Scientist: The target is a DUF3168 domain-containing protein from Bifidobacterium.

Target sequence: MGQLITSPDVCERLRLDLLGSARLMGVQLDAACTPLPQDMPTRLPFAWIRALGGTRRDLVIDETMITVGVYAATWATALDAARVAHAILLRLPYEHDALTSWKRIDALNLPYEDPDPDRPDLARISFTLTVTCKATVSSIPDTTSND

Starting minibinder sequence: GTVTVELNGEKKTFDKDKLSRYLLIAESKETGKKVKADAYKEDGNYQISVLTSNGNVFSVTADSLEIMAKYLELISENPDNVLEVVAELFESLQ

The two are predicted to dock like this:
């Protein structure tokens, strides 16, 4: 039995814009939001995108803290992939091909070593961003809504 | 199993045993609007997650590779009204 779900998930928006930009640049990078897929080690380099919390400012602006962990088989590869992902994400507010109206993305830190104790045979390089975007007002007509 | 569909004017063959993820980017020739759709396996089904040109996200599950490919075909052909065409197929399968 299938499902059709609409969601204003900022992580999924970020993931899809990241994947799109990586593809256009010819960069090999896969990504998921929480939860981390069990088959991730066969899909390296792999970015795990997590929301750590956030605030809604003035009803129309969301400000979310996002951490990204980039896994790879080696530390050199993880660092290179993380630096590319970091650069792509910081550029999204200026990128014509981004579909989300990103108002601002700020680096809270540069990519750093962040080993995953559950996966000691993989390298993980992480970074954290503050992401500001317009709160999505559903563009899908709400046929159950009466004004 | 395999299935072949036309996406963005080119044939694409999906193989049940090889698919981990597929990203479709489609653009309307009429309006220039784009859509991004990522299809992947999850729990024995296929998930298609769609980012629309106005920044909204929706997802749909498919019970088979054939249905997943049909969703992708509809998305590639209808970037301007993607949720409507996906919802129509979804309802027809219930």
């Amino acid at each position: 039995m299938g499902q059709l779900i609409t969601s204003p998930d900022v992580c999924e928006r970020l993931r899809l814009d990241l994947l799109g930009s990586a593809r256009l640049m010819g960069v090999q990078l896969d990504a998921a939001c929480t939860p981390l897929p069990q088959d991730m080690p066969t899909r390296l380099p792999f970015a795990w995108i997590r929301a750590l919390g956030g605030t809604r400012r003035d009803l129309v602006i969301d400000e979310t803290m996002i951490t990204v962990g980039v896994y790879a088989a080696t530390w050199a590869t993880a660092l290179d992939a993380a630096r590319v992902a970091h650069a792509i994400l910081l550029r999204l507010p200026y990128e014509h091909d981004a579909l989300t109206s990103w108002k601002r993305i700020d680096a809270l830190n540069l990519p750093y070593e962040d080993p995953d104790p559950d996966r000691p045979d993989l390298a993980r390089i992480s970074f954290t961003l503050t992401v500001t975007c317009k709160a999505t007002v559903s563009s899908i007509p709400d046929t159950t809504s009466n004004d | 199993g395999t299935v072949t569909v036309e996406l963005n004017g080119e044939k694409k063959t999906f193989d049940k045993d090889k698919l981990s993820r597929y990203l479709l980017i489609a653009e309307s020739k009429e309006t220039g609007k784009k859509v991004k759709a990522d299809a992947y396996k999850e729990d024995g089904n296929y998930q298609i997650s769609v980012l629309t040109s106005n920044g909204n996200v929706f997802s749909v599950t498919a019970d088979s590779l054939e249905i997943m490919a049909k969703y992708l075909e509809l998305i590639s052909e209808n970037p301007d009204n993607v949720l409507e065409v996906v919802a129509e197929l979804f309802e027809s399968l219930q």

All structures and binding outcomes here are computed predictions, not measurements.

The first step swaps the binder's K to G at position 34, S to Q at 49, L to Q at 51 and L to F at 83. Would this be preferred over the start?

Colleague: No, the start is predicted to bind far better, and it stays. The variant has no reliable placement. Binder K34 had a salt bridge to target D97, S49 hydrogen-bonded to target E12, and L51 rested against target L16 and L99, while L83 only grazed the target. Losing a charge pair and a hydrophobic contact together may explain it.

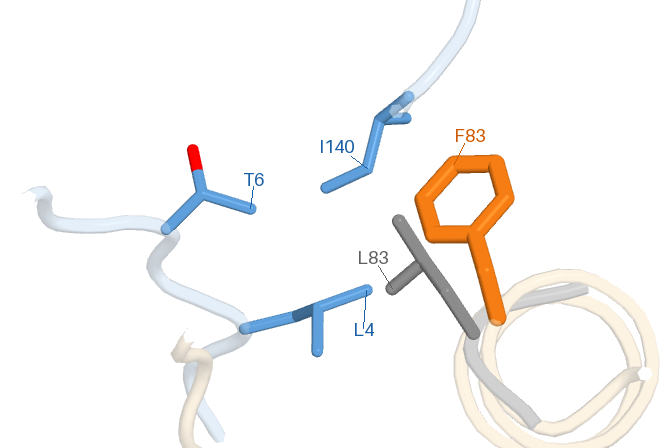
L to F at 83, overlaid on the earlier pose near target L4 and T6, with the old side chain gray, the new orange and target residues blue. Here and below, any dashes link polar atoms that lie close in one sampled model; the text counts only contacts that most of the models share.

Scientist: How would K to R at 34, K to Y at 36, T to D at 52 and F to Y at 90 change engagement?

Colleague: Predicted engagement strengthens greatly, making this the best design so far. On strand 4, R34 keeps the bridge to target D97. Y36 gives up lysine's bridge to target D17 but lies against D17, G20 and L99, still hydrogen-bonding to D97's backbone. D52 remains peripheral, and Y90 touches target Q3 and L4. Binder I25 also gains target L24. A broad ring may suit that surface, though no swap is isolated.

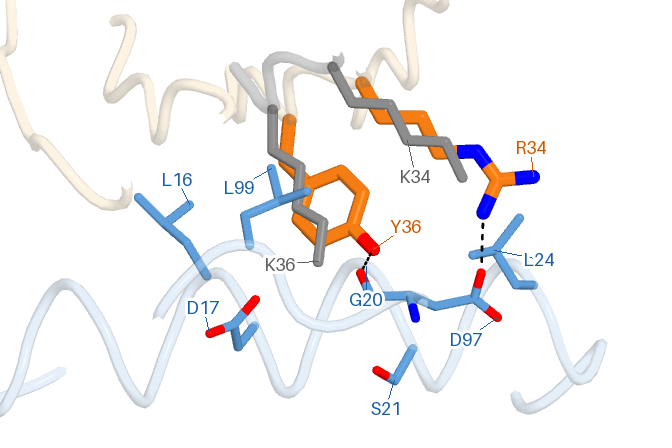
K to Y at 36 and K to R at 34, with target D17, G20, D97 and L99.

Scientist: Does binding rise after D to L at 38, D to Y at 52 and A to S at 87?

Colleague: No, predicted binding falls sharply, with no dependable pose. Binder 52 and 87 hardly met the target, but D38 paired with target R15. Leucine cannot replace that charge, a plausible cause.

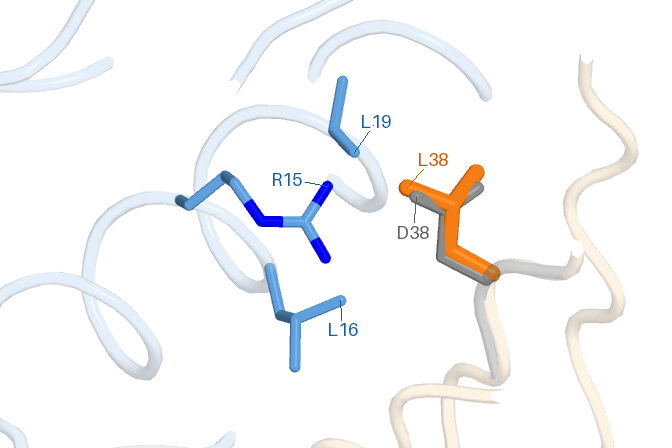
D to L at 38, overlaid on the earlier pose near target R15, L16 and L19.

Scientist: Might L to N at 23, Y to W at 36 and D to E at 52 make a weaker binder?

Colleague: Yes, far weaker by prediction, and its placement is uncertain. Binder L23, on strand 3, lay against target L19 and R23. Asparagine offers less hydrophobic surface, and tryptophan lacks the hydroxyl of binder Y36. Either could matter.

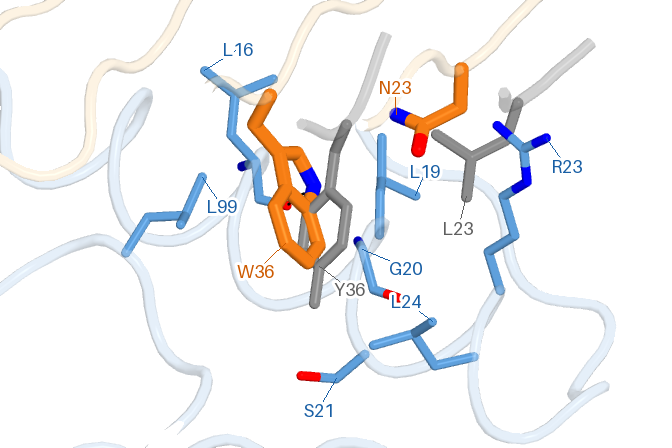
Y to W at 36 and L to N at 23, with target L19, G20, R23 and L99.

Scientist: Would R to P at 34, D to P at 52 and V to L at 57 beat the best design so far?

Colleague: No, that design is predicted to bind far better than this variant, which finds no clear pose. Proline removes the charge facing target D97, and prolines in strands 4 and 5 could distort the binder's sheet. Leucine also adds bulk where binder V57 met target E12 and R13.

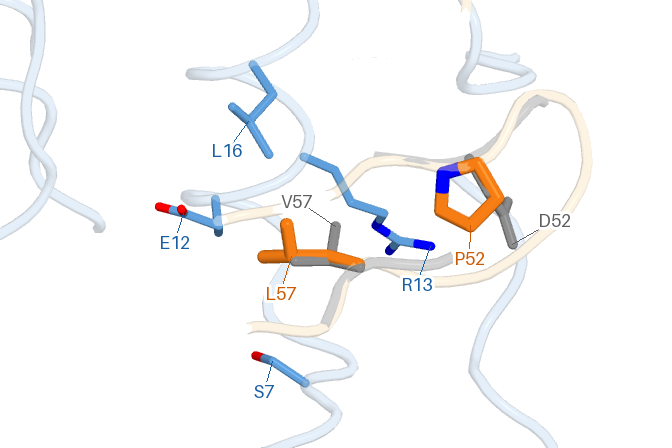
V to L at 57 and D to P at 52, overlaid on the earlier pose near target E12 and R13.

Scientist: What do L to F at 19, R to S at 21 and L to E at 83 do to engagement?

Colleague: They strengthen it in the prediction, so this becomes the best design so far. Binder R21 bridged to target D30 but sat near the like-charged target R23. Serine hydrogen-bonds to D30 without that repulsion, which may help. Binder 19 and 83 make no lasting contact before or after. Binder S20 gains target R43, while V57 and F58 lose contacts with target L4, T6 and S7.

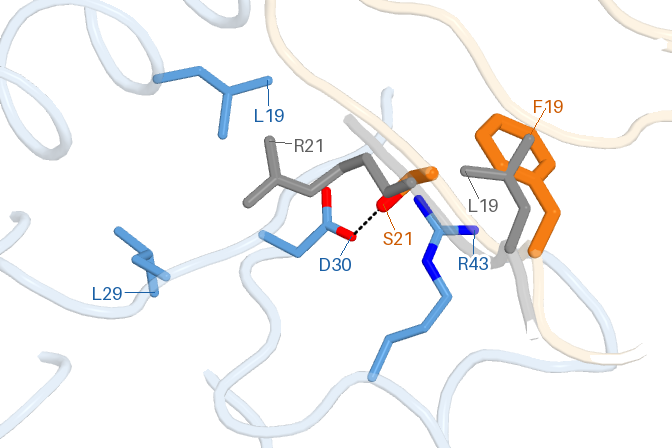
R to S at 21 and L to F at 19, with target L19, D30 and R43.

Scientist: Tell me whether binding rises with V to F at 35, D to M at 38, L to F at 51 and G to V at 55.

Colleague: No, computed binding drops steeply, leaving no trustworthy pose. Binder V35 was marginal, but methionine forfeits the bridge to target R15, and phenylalanine may crowd target L16, D17 and L99. Binder G55 made backbone hydrogen bonds to target R13 and L99, a close approach valine could obstruct.

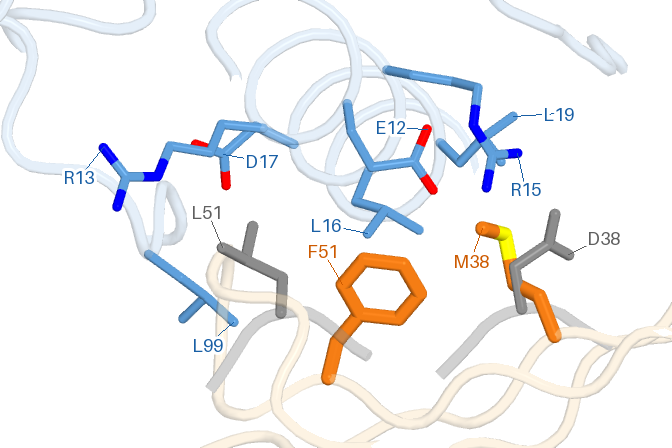
D to M at 38 and L to F at 51, overlaid on the earlier pose near target R15, L16 and L99.

Scientist: I wonder whether S to D at 20, R to K at 34 and V to T at 57 weaken it.

Colleague: Yes, greatly, in the model. The pose shifts: binder D20 loses target R43, and K34 loses target D97 and only brushes L24. T57 still meets target E12 and R13, but hydrogen bonds from binder S21, L23 and Y36 disappear. Lysine reached D97 in the starting design, so it cannot simply be too short.

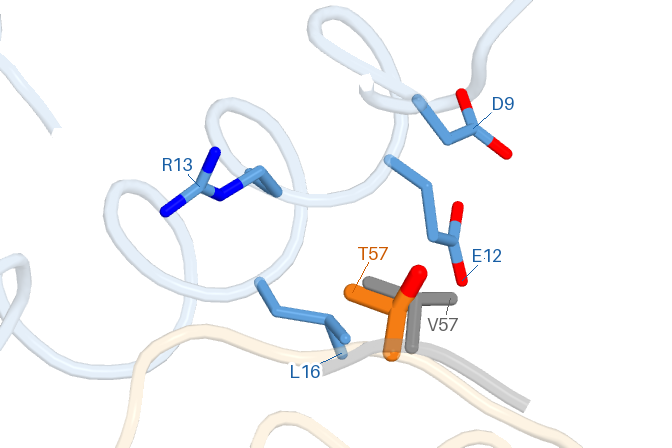
V to T at 57, with target E12, R13 and L16.

Scientist: Would R to N at 34, D to W at 38 and L to Y at 51 be preferred?

Colleague: No, the best design so far is predicted to bind much better. The variant's pose is unresolved. It removes the charges that paired with target D97 and R15, and its rings may be too large beside the target helix carrying L16.

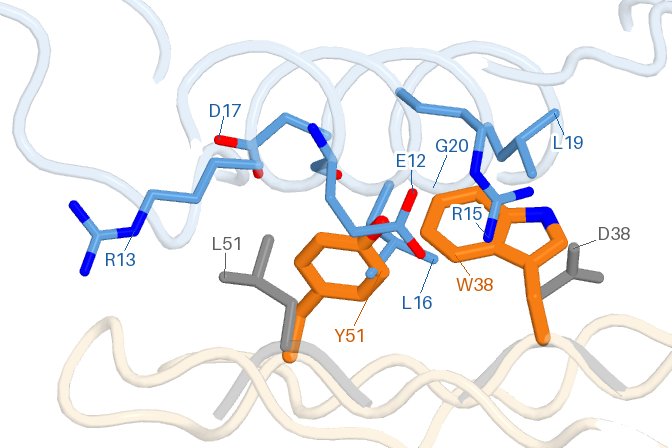
D to W at 38 and L to Y at 51, overlaid on the earlier pose near target R15, L16 and D17.

Scientist: How would K to E at 12, R to K at 34, S to D at 49 and D to T at 52 affect engagement?

Colleague: Modelled engagement weakens greatly, without a settled pose. Binder 12 and 52 had little or no contact, and 34 stays positive. Binder S49, however, hydrogen-bonded to target E12, which aspartate would probably repel.

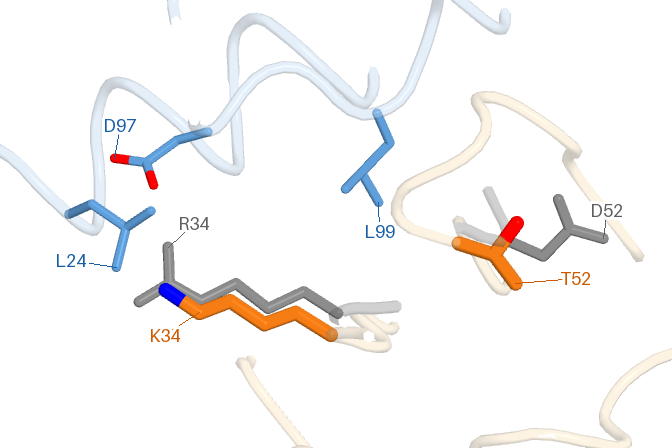
R to K at 34 and D to T at 52, overlaid on the earlier pose near target L24, D97 and L99.

Scientist: Does binding go up after S to V at 20, L to M at 23 and S to L at 53?

Colleague: No, it is predicted to fall a long way. Binder V20 still touches target R43, M23 keeps leucine's contacts and adds target G20, and L53 loses a faint touch on target L99. Despite some gains elsewhere, binder S21 loses its hydrogen bond to target D30, and Y36 lets go of target D97 and L99. Those losses may matter, but the local contacts don't explain them.

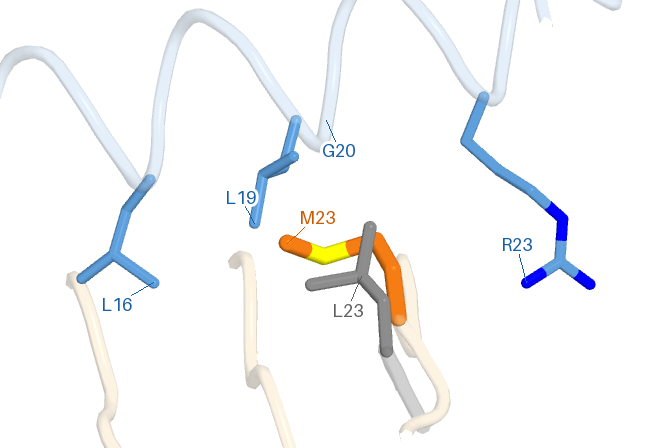
L to M at 23, with target L19, G20 and R23.

Scientist: Could I to T at 25, S to N at 49, L to Q at 51 and D to N at 52 leave it weaker?

Colleague: Yes, much weaker as computed, with no convincing placement. Binder I25 covered target G20, R23 and L24, and L51 covered target L16, D17 and L99. Polar replacements probably suit those leucines poorly, and asparagine may disturb the bond to target E12.

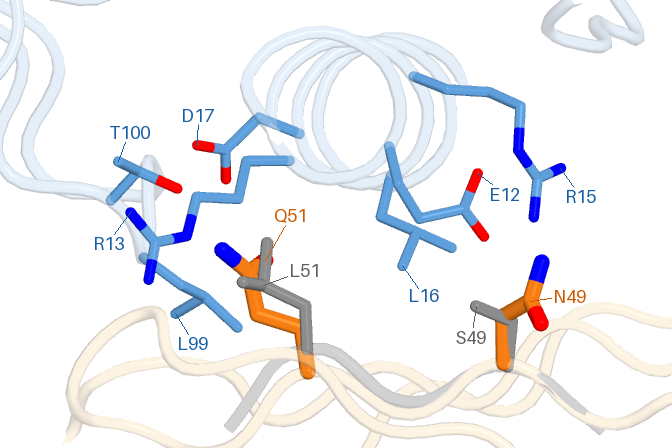
L to Q at 51 and S to N at 49, overlaid on the earlier pose near target E12, L16 and L99.

Scientist: Would L to F at 51, S to N at 53 and V to D at 57 be favored?

Colleague: No, predictions strongly favor the best design so far, and the variant cannot be placed reliably. Binder S53 only skimmed target L99. Aspartate brings like charge toward target E12 where valine sat, and the ring at 51 may again crowd target L16.

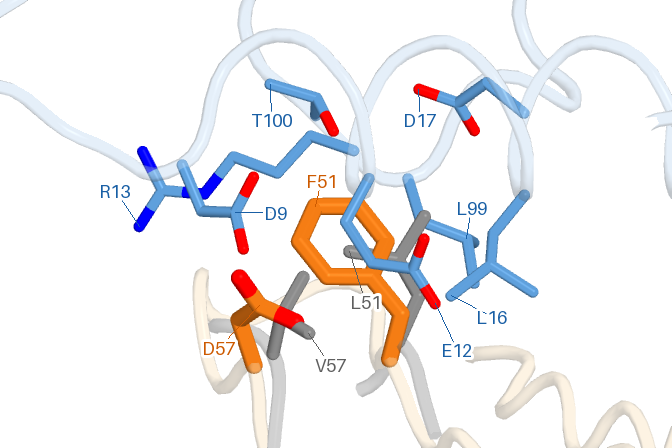
L to F at 51 and V to D at 57, overlaid on the earlier pose near target E12, R13 and L16.

Scientist: How does engagement respond to L to N at 23, V to G at 50, S to R at 53 and G to N at 55?

Colleague: It is predicted to weaken severely, with the pose in doubt. Binder 23 loses hydrophobic surface facing target L19, and a side chain at 55 may hinder the backbone bonds to target R13 and L99. Binder 50 and 53 had minimal contact, though glycine could loosen strand 5.

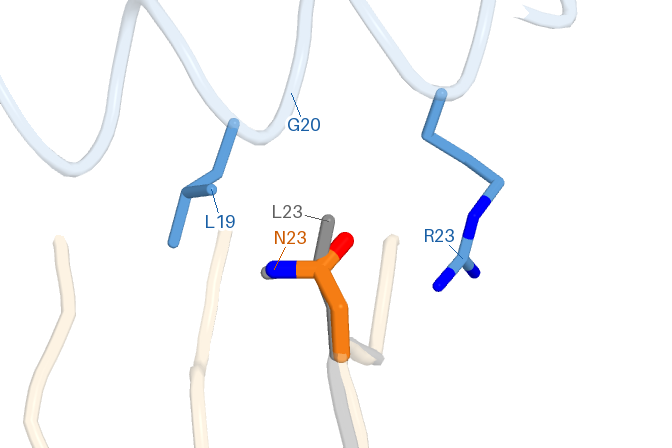
L to N at 23, overlaid on the earlier pose near target L19, G20 and R23.

Scientist: Does binding increase with S to L at 21, Y to Q at 36 and S to Q at 49?

Colleague: No, expected binding falls heavily, and no firm pose emerges. Leucine cannot hydrogen-bond to target D30, Q36 lacks the ring that covered target G20 and L99, and Q49 may be too long beside target E12.

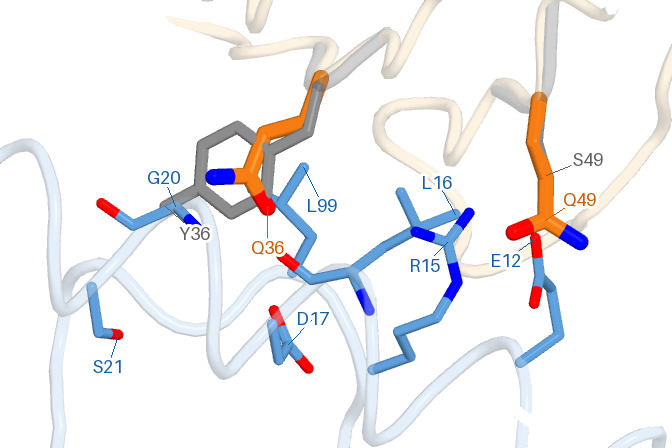
Y to Q at 36 and S to Q at 49, overlaid on the earlier pose near target E12, G20 and L99.

Scientist: Which design is best overall?

Colleague: The one carrying the swaps from steps two and six. It is predicted to bind far better than the start, with a confidently modelled interface.

Its sequence is: GTVTVELNGEKKTFDKDKFSSYLLIAESKETGKRVYADAYKEDGNYQISVLDSNGNVFSVTADSLEIMAKYLELISENPDNVEEVVAELYESLQ

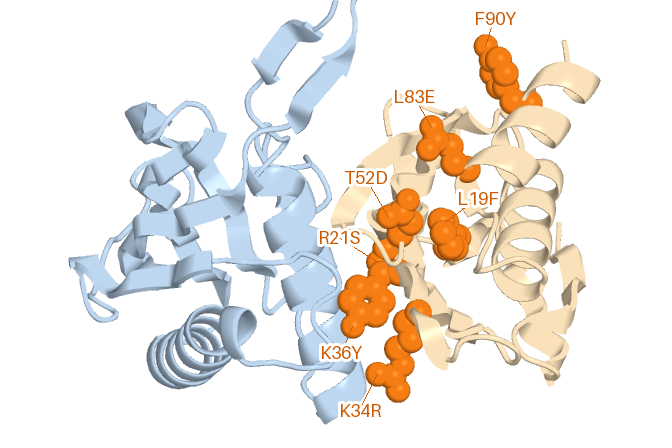
The final complex, target pale blue and binder pale orange, with side chains that differ from the start as orange spheres.

Scientist: What does this target want from a binder?

Colleague: The predictions favor a sheet laid against the target helix from E12 to L24 and the loop holding D97 and L99. They favor aliphatic side chains at binder 23, 25, 51 and 57, tyrosine at 36, and glycine at 55 for close backbone bonding. Around these, binder R34 pairs with target D97 and D38 with target R15, while serines at 20, 21 and 49 meet target R43, D30 and E12.

They disfavor designs with acids facing target E12, uncharged residues at binder 34 or 38, rings or polar groups at 51, or prolines in the strands. Since the swaps always came in groups, each single-position preference is an inference.